# Fitting a minibinder to a YlxR domain-containing protein

The surface this binder covers, on a YlxR domain-containing protein from Actinomycetes, combines a largely nonpolar patch of strand and helix with loops bearing charged and polar side chains. The 93-residue minibinder meets it with three strands, nearby loops and a helix.

Target sequence: MTSGPIPKRPLRGMRSAPPMLPQGKLENGGQAAPLRTCVGCRVRTVKSELLRLVVVGSEIVPDQRGRLQGRGAYLHRALSCLELAERRRAFPRSFRVAGVLDLACLRAHLVGLDAE

Starting binder: NELQELTEEQRRELIRLMRFFYRQIREAYLEFREEGLPDLSVFARHEGEYIYINMRRKVVFIVLKVDGRTIVLRISRERFERIYEEVRRLVQQ

A model of the two together, with the target as the first chain:
């Protein structure tokens, strides 16, 4: 069979009731796309829509390339979600760390996205 | 959101850290440029100092941590590329 999504041949020709699937699962063939929760706004969405964050030392670092090791947290690429995460103290909880975390790199990343 | 002019001290510290972390920065810069990516970032850290660079089509955001101070810079891509080339020449002396 081909390497792309294989067209699924229906095994039965009968009409079925509409599926009771959660909204937002689209274009995934027979498998749901991985979902993650934004630590700022708490909305669960497709992982690709979120920015992965890890802690390196005491710094929260955006991990665009997916190459940084460690526990990941996920955030929408928006300053408003950063502000929500800060108000909710979400980062120490998500990363299970004590102490002050440096947000300078994350904030610069998000400001850069808004500048585009 | 305004592009910044670098003070002489900021330029010196930027060049110093870019030289120190050159290999990691070169890898990211070449990937960004040669693959035509819309953006790419690199983070490098040693003994309480770090550099973070987020490269975009027209602007580059840089965060430096030096002597416990955090410096955030926004410069044009063209200026970043000139500084990068200066660093490359210094490293290859």
């Amino acid at each position: 069979m081909t390497s792309g999504p294989i067209p699924k041949r229906p095994l039965r020709g009968m009409r079925s009731a509409p599926p009771m699937l959660p909204q937002g699962k689209l274009e995934n063939g027979g498998q749901a796309a991985p979902l993650r929760t934004c630590v700022g706004c708490r909305v669960r969405t497709v992982k690709s829509e979120l920015l992965r964050l890890v802690v390196v030392g005491s710094e929260i670092v955006p991990d665009q390339r997916g190459r940084l090791q460690g526990r990941g947290a996920y955030l929408h690429r928006a300053l408003s979600c950063l502000e929500l995460a800060e108000r909710r103290r979400a980062f120490p909880r998500s990363f299970r760390v004590a102490g002050v975390l440096d947000l300078a790199c994350l904030r610069a990343h998000l400001v850069g996205l808004d500048a585009e | 959101n305004e592009l910044q002019e670098l003070t002489e001290e900021q330029r010196r510290e930027l060049i110093r850290l870019m030289r120190f972390f050159y290999r990691q920065i070169r890898e990211a810069y070449l990937e960004f440029r040669e693959e035509g990516l819309p953006d790419l970032s690199v983070f490098a850290r040693h003994e309480g100092e770090y550099i973070y660079i987020n490269m975009r089509r027209k602007v580059v955001f840089i965060v430096l941590k030096v002597d416990g101070r955090t410096i955030v810079l926004r410069i044009s891509r063209e200026r970043f590329e000139r500084i990068y080339e200066e660093v490359r020449r210094l490293v290859q002396q």

All structures and binding effects here are computed rather than measured, and may be mistaken. Each design is made from the best one so far, called the reference, and compared with it. Replacements are always in the binder.

## Phenylalanine in place of Tyr52

Tyr52, on the second strand, rests against target Pro62 and Cys105 and hydrogen-bonds to His109. Is binding tighter or looser with phenylalanine?

Tighter, by prediction, and this becomes the reference. The ring touches all three residues, while binder Ser41 takes up hydrogen bonding to target His109, which may make the hydroxyl dispensable.

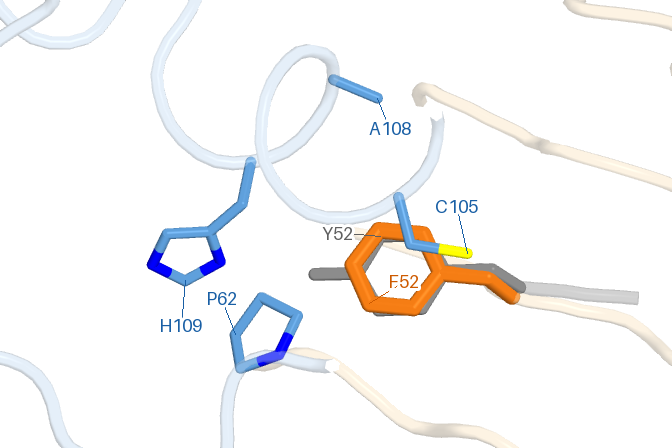
Phenylalanine (orange) in place of Tyr52 (gray), with target Pro62, Cys105, Ala108 and His109 (blue). These views use one predicted model apiece and draw its polar contacts as dashes; the text goes by what most predictions agree on, which may be fewer bonds.

## Leucine in place of Arg45, histidine in place of Arg57

Arg45, on the first strand, grazes target Val56 and Gly57; loop residue Arg57 grazes target Glu116. How does this design stack up?

Far behind the reference in predicted binding. No reliable bound arrangement emerges, and the arginines' faint contacts do not explain so large a loss.

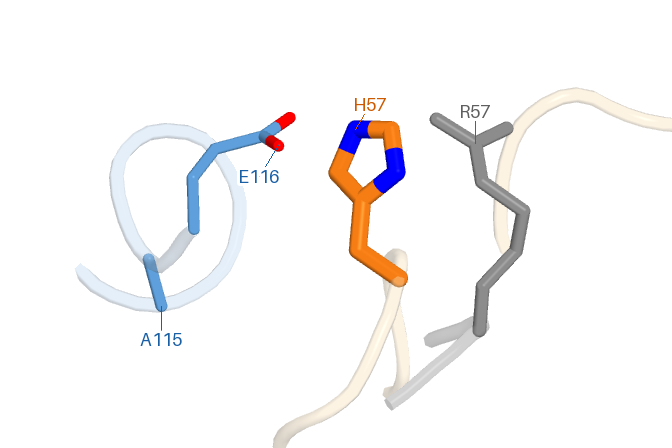
Histidine in place of Arg57, with target Ala115 and Glu116.

## Arginine in place of Lys58

Lys58 sits in a loop without lasting target contact. Where does arginine leave the design?

Behind the reference, as modelled. Arg58 only brushes target Glu116. Elsewhere, binder Glu27 loses target Arg65 and binder Ser41 loses its backbone hydrogen bond to target Gln64, so the cost may be indirect.

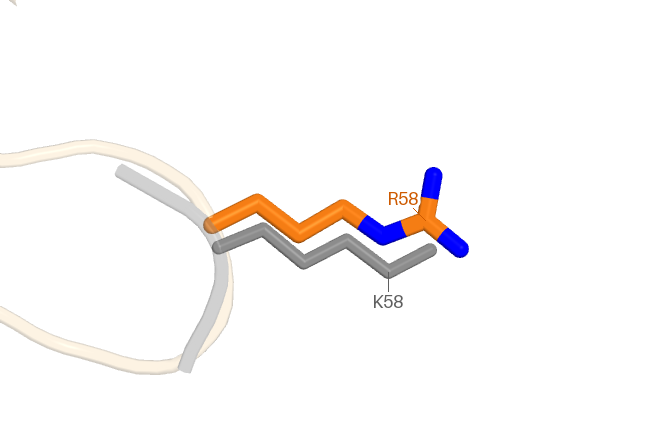
Arginine in place of Lys58, with no target residue near enough to draw.

## Lysine in place of Glu27, leucine in place of Arg45

Glu27, on the first helix, forms salt bridges with target Arg65 and Arg67; binder Arg45 skims target Val56 and Gly57. If only improvements are worth keeping, does this pair qualify?

It does not: predicted binding falls sharply. Lys27 holds no contact, Leu45 grazes target Val56, and the binder shifts. Positive charge facing two arginines is a plausible cause, though Leu45 also belongs to an earlier losing pair.

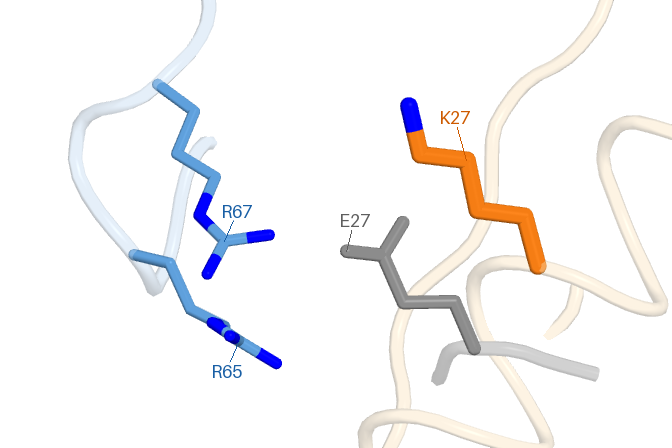
Lysine in place of Glu27, with target Arg65 and Arg67.

## Leucine in place of Pro38, phenylalanine in place of Asp39

In this binder loop, Pro38 has no regular partner, while Asp39 hydrogen-bonds to target Gln64. Do the replacements disrupt association?

Yes, severely, in the prediction. Leu38 finds no partner, and Phe39 lies against target Gln64 and His109. That packing probably cannot repay the lost hydrogen bonds, although removing proline may also loosen the loop.

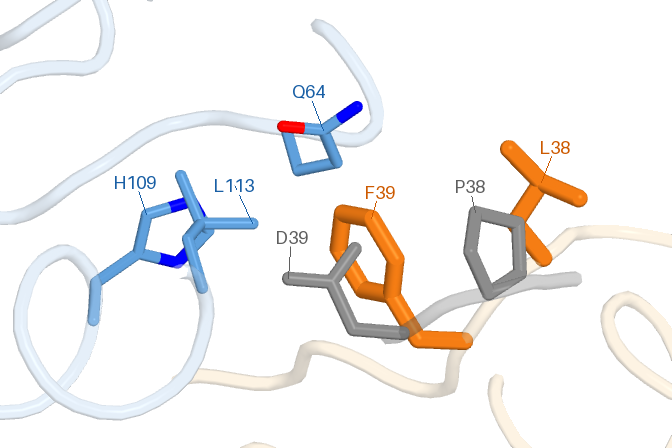
Leucine and phenylalanine in place of Pro38 and Asp39, with target Gln64, His109 and Leu113.

## Glutamine in place of Glu31, aspartate in place of Phe43

Helix residue Glu31 pairs with target Arg65. Phe43, on the first strand, nestles against target Val56, Val61 and Cys105. Is this change favorable?

No, it is predicted to be highly unfavorable, and the binder cannot be placed reliably. Burying a carboxylate in a nonpolar patch is likely costly, but removing the salt bridge could contribute.

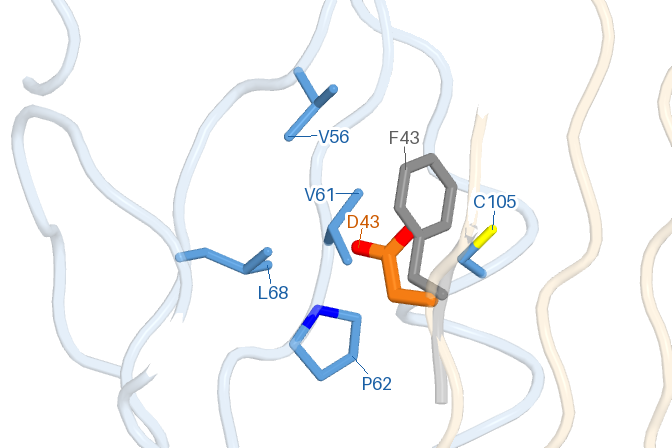
Aspartate in place of Phe43, overlaid on the earlier design's pose, with target Val56, Val61 and Cys105.

## Serine in place of Asp39, phenylalanine in place of Arg56

Both loop residues make hydrogen bonds: Asp39 to target Gln64, and Arg56 to the target backbone at Ala108, His109 and Val111. Tighter or looser?

Much looser, by prediction. Ser39 scarcely reaches target Gln64 and Leu113, while Phe56 covers target Gly112, Leu113 and Glu116. Both designs lacking Asp39 fare badly, suggesting that it matters, though neither isolates it.

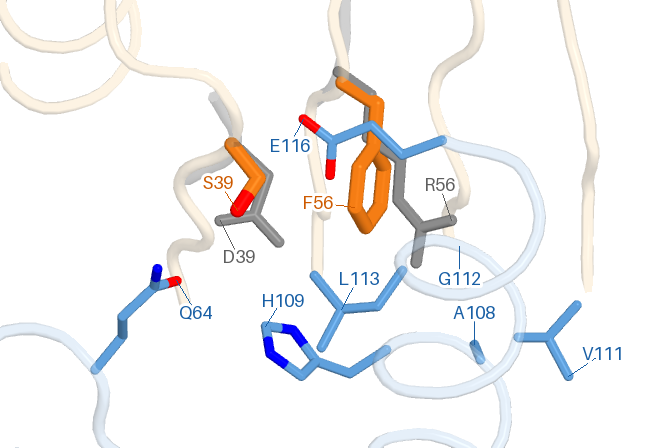
Serine and phenylalanine in place of Asp39 and Arg56, with target Gln64, Gly112, Leu113 and Glu116.

## Isoleucine in place of Phe43

Phe43 contacts target Val56, Val61 and Cys105. How does isoleucine compare?

It falls far behind in computed binding, with no dependable placement. Being nonpolar is apparently insufficient here: the patch seems to need the ring's reach and flat shape.

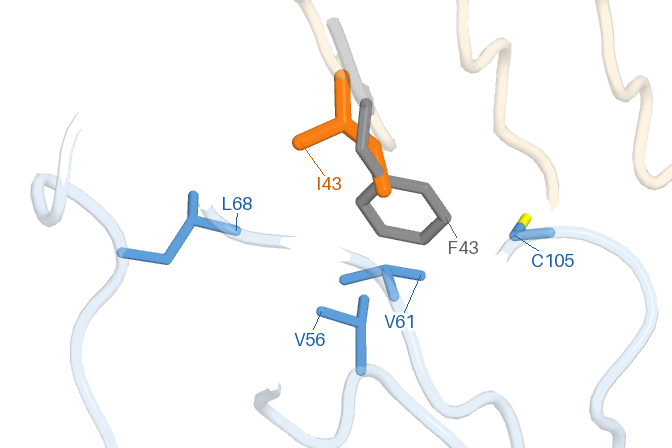
Isoleucine in place of Phe43, with target Val56, Val61, Leu68 and Cys105.

## Phenylalanine in place of Arg56, tyrosine in place of Phe61

Arg56 hydrogen-bonds to the target helix's backbone, and Phe61, on the third strand, touches target Val111. Where does this design stand?

Ahead in predicted binding, so both replacements carry forward. Phe56 lies over target Gly112, Leu113 and Glu116, and Tyr61 over target Ala108, Val111 and Gly112. Glycine lets rings approach a helix closely, which may explain the pair's gain. Phe56 is evidently tolerable, adding to the suspicion against Ser39 earlier.

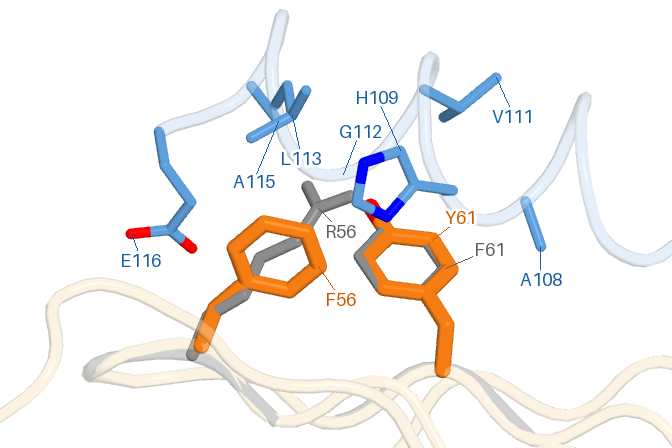
Phenylalanine and tyrosine in place of Arg56 and Phe61, with target Ala108, Val111, Gly112 and Leu113.

## Histidine in place of Ser41, serine in place of Asn54

On the first and second strands, Ser41 and Asn54 hydrogen-bond to target Gln64 and His109, respectively. Does this pair qualify as an improvement?

No, predicted binding is about flat. His41 loses its hold, while Ser54 keeps a bond to target His109. New salt bridges from binder Glu31 and Glu35 may offset those lost by Glu27.

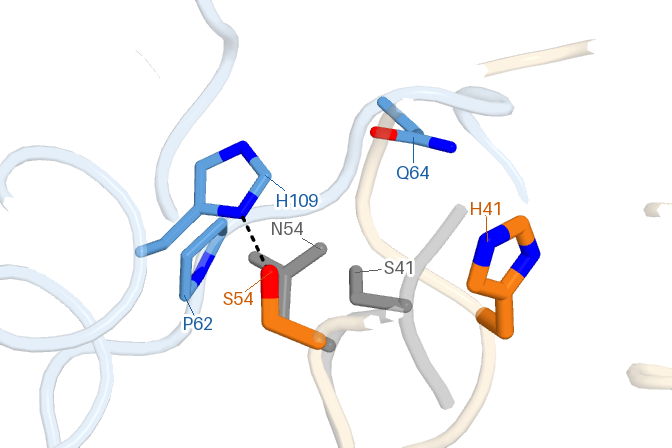
Histidine and serine in place of Ser41 and Asn54, with target Pro62, Gln64 and His109.

## Tyrosine in place of Glu31, histidine in place of Phe43

Glu31 bridges to target Arg65, and binder Phe43 occupies the nonpolar patch. Is association disrupted?

Yes, greatly, according to the model, which finds no convincing complex. Histidine may be too small and polar for the patch, although tyrosine also sacrifices a charge pair.

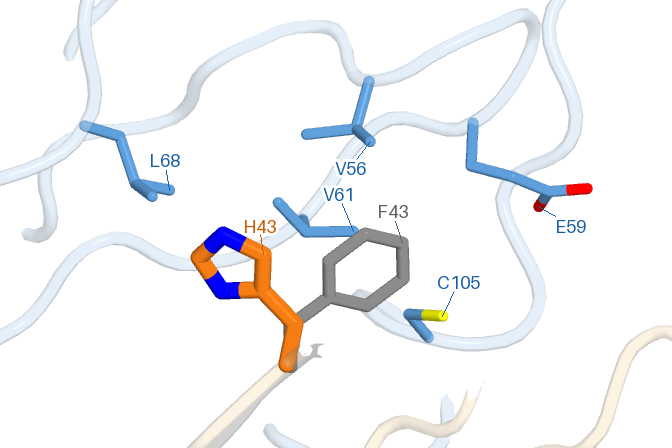
Histidine in place of Phe43, with target Val56, Val61 and Cys105.

## Serine in place of Tyr50

Tyr50, on the second strand, touches target Glu59 and Cys105, hydrogen-bonding to the former. Is serine favorable?

Yes, predicted binding improves, and this becomes the reference. Ser50 keeps the hydrogen bond, while binder Lys65 moves its salt bridge from target Glu59 to Asp102. Binder Phe43 and Lys65 now lean on target Glu59, so the smaller side chain may let its neighbors settle.

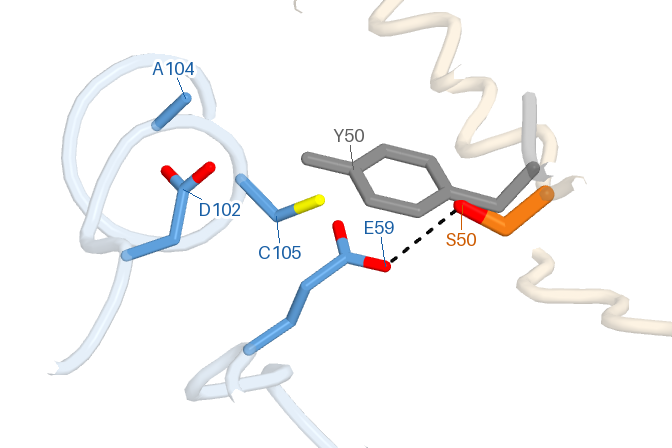
Serine in place of Tyr50, with target Glu59, Asp102 and Cys105.

## Tyrosine in place of Glu35, leucine in place of Phe52

Helix residue Glu35 has no persistent contact; Phe52 meets target Val61, Pro62 and Cys105. Is binding tighter or looser?

Far looser, as computed. Tyr35 remains unengaged, Leu52 misses target Val61, and binder Tyr61 loses target Ala108. Removing the ring is the likelier cause, though the replacements are not separated.

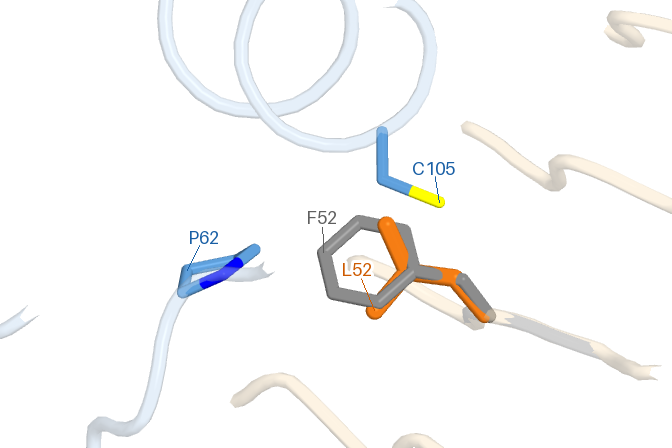
Leucine in place of Phe52, with the old binder overlaid on the new pose beside target Pro62 and Cys105.

## Leucine in place of Gln24, isoleucine in place of Glu27

On the binder's helix, Gln24 brushes target Arg65, and Glu27 pairs with target Arg65 and Arg67. How does this design measure up?

It trails far behind in predicted binding. Neither new side chain holds a contact. As with lysine at 27, lost salt bridges are a likely reason, again with a second replacement present.

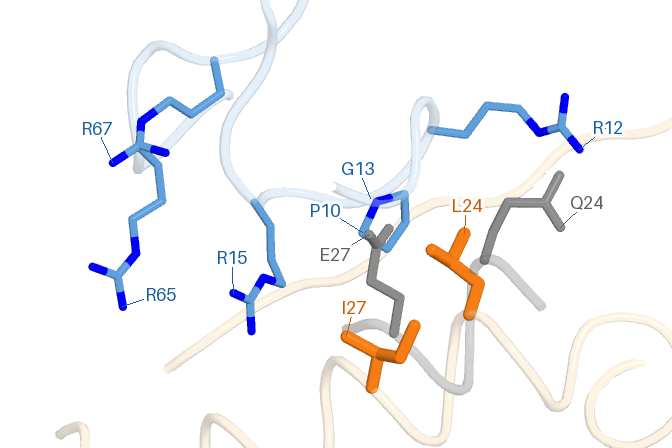
Leucine and isoleucine in place of Gln24 and Glu27, with target residues including Arg65 and Arg67.

## Glutamine in place of Asn1, alanine in place of Asn54

Asn1, at the binder's tip, has no stable contact; Asn54 touches and hydrogen-bonds to target His109. Where does this pair stand?

Ahead of the reference, by prediction, and both are kept. Gln1 stays unengaged and Ala54 rests on target His109. Binder Ala28, Asp39 and Leu40 gain packing against target Arg65, Leu113 and Gln64, respectively. A smaller residue at 54 may allow closer seating, though a contribution from Gln1 cannot be excluded.

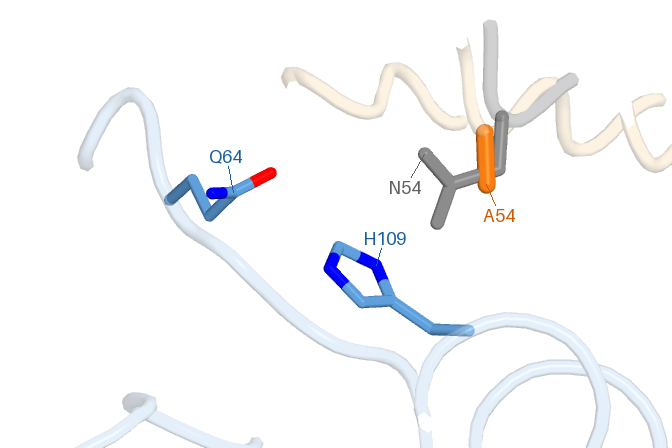
Alanine in place of Asn54, with target Gln64 and His109.

## Valine in place of Leu40

Leu40, on the first strand, lies against target Gln64 and Arg65. Does valine earn a place?

No, expected binding hardly moves. Val40 retains only target Arg65, but a new backbone hydrogen bond from binder Asp39 and a salt bridge from Glu31 may compensate.

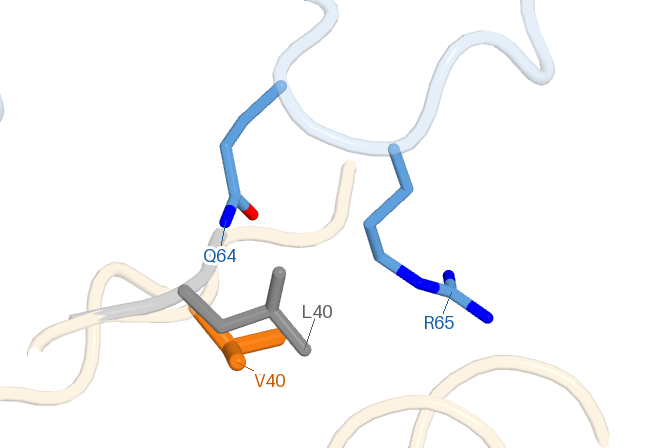
Valine in place of Leu40, with target Gln64 and Arg65.

## Valine in place of both Phe52 and Ala54

Phe52 spans target Val61, Pro62, Cys105 and His109, the last shared with binder Ala54. Do two valines disrupt association?

Yes, the predicted loss is large, and the binder's placement becomes uncertain. Valine may be too short at 52, too bulky at 54, or both.

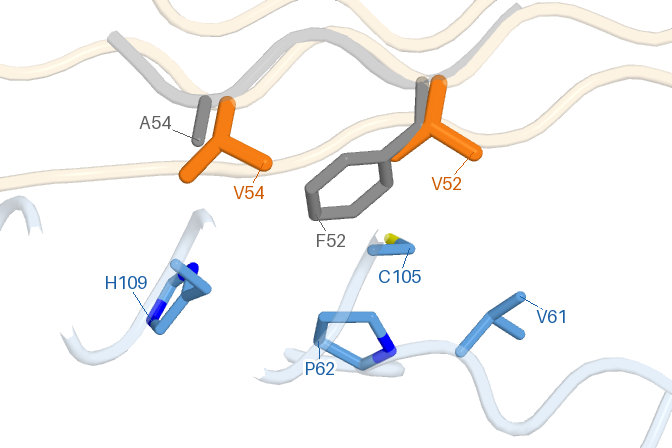
Valines in place of Phe52 and Ala54, with target Val61, Pro62, Cys105 and His109.

## Phenylalanine in place of Tyr61

Tyr61 now sits on target Val111 and Gly112. Is removing its hydroxyl favorable?

It is about neutral in the prediction, so tyrosine stays. Phe61 keeps both contacts and adds target Ala108. The hydroxyl seems unimportant, suggesting that Phe56 supplies most of the earlier paired gain.

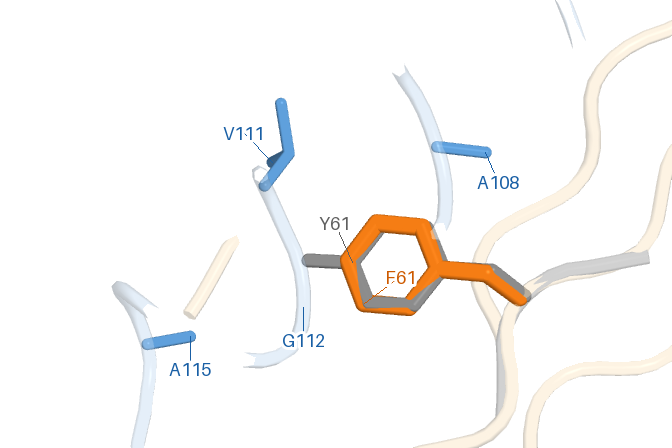
Phenylalanine in place of Tyr61, with target Ala108, Val111, Gly112 and Ala115.

## Valine in place of Gln24, tyrosine in place of Phe52

Gln24 skims target Arg65; binder Phe52 contacts target Val61, Pro62, Cys105 and His109. Tighter or looser?

Neither, really, as modelled, and the reference stands. Val24 still only skims target Arg65. Tyr52 keeps the ring's contacts and hydrogen-bonds to target His109 as binder Ser41 ceases to, perhaps an even exchange in this setting.

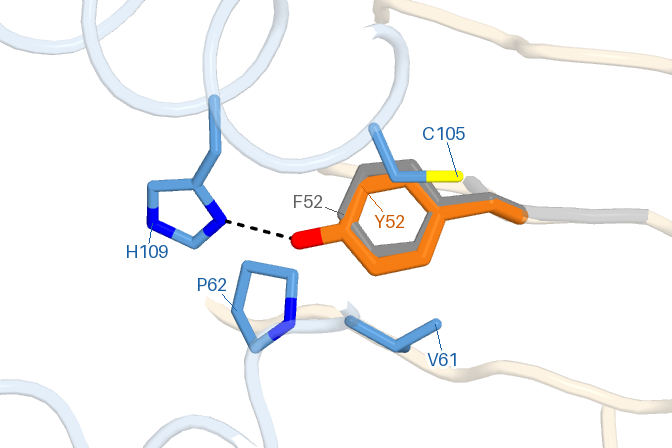
Tyrosine in place of Phe52, with target Val61, Pro62, Cys105 and His109.

## What this target wants

The best design overall: QELQELTEEQRRELIRLMRFFYRQIREAYLEFREEGLPDLSVFARHEGESIFIAMFRKVVYIVLKVDGRTIVLRISRERFERIYEEVRRLVQQ

It carries Gln1, Ser50, Phe52, Ala54, Phe56 and Tyr61, has a confidently modelled interface, and is predicted to bind far better than the start.

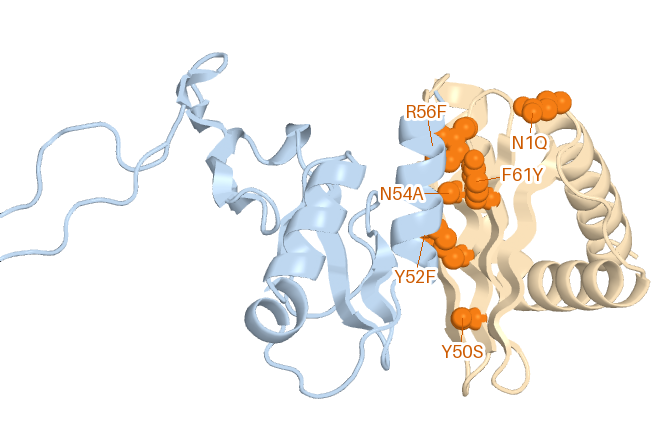
The final complex, with the target pale blue, the binder pale orange and side chains that differ from the start as orange spheres.

The predictions favor an aromatic center, with phenylalanine at binder position 43 and phenylalanine, or possibly tyrosine, at 52, covering the patch around target Val61 and Cys105. Rings at binder positions 56 and 61 suit the target helix near Gly112. Beside these rings, small residues appear preferable: serine at 50 and probably alanine at 54.

At the polar edge, the predictions favor keeping binder Glu27 and Glu31 opposite the target's Arg65 and Arg67 loop, and binder Asp39 beside target Gln64, although this evidence comes from paired replacements. They argue against removing those acidic groups, and against putting polar or branched aliphatic side chains at 43 or branched aliphatic ones at 52.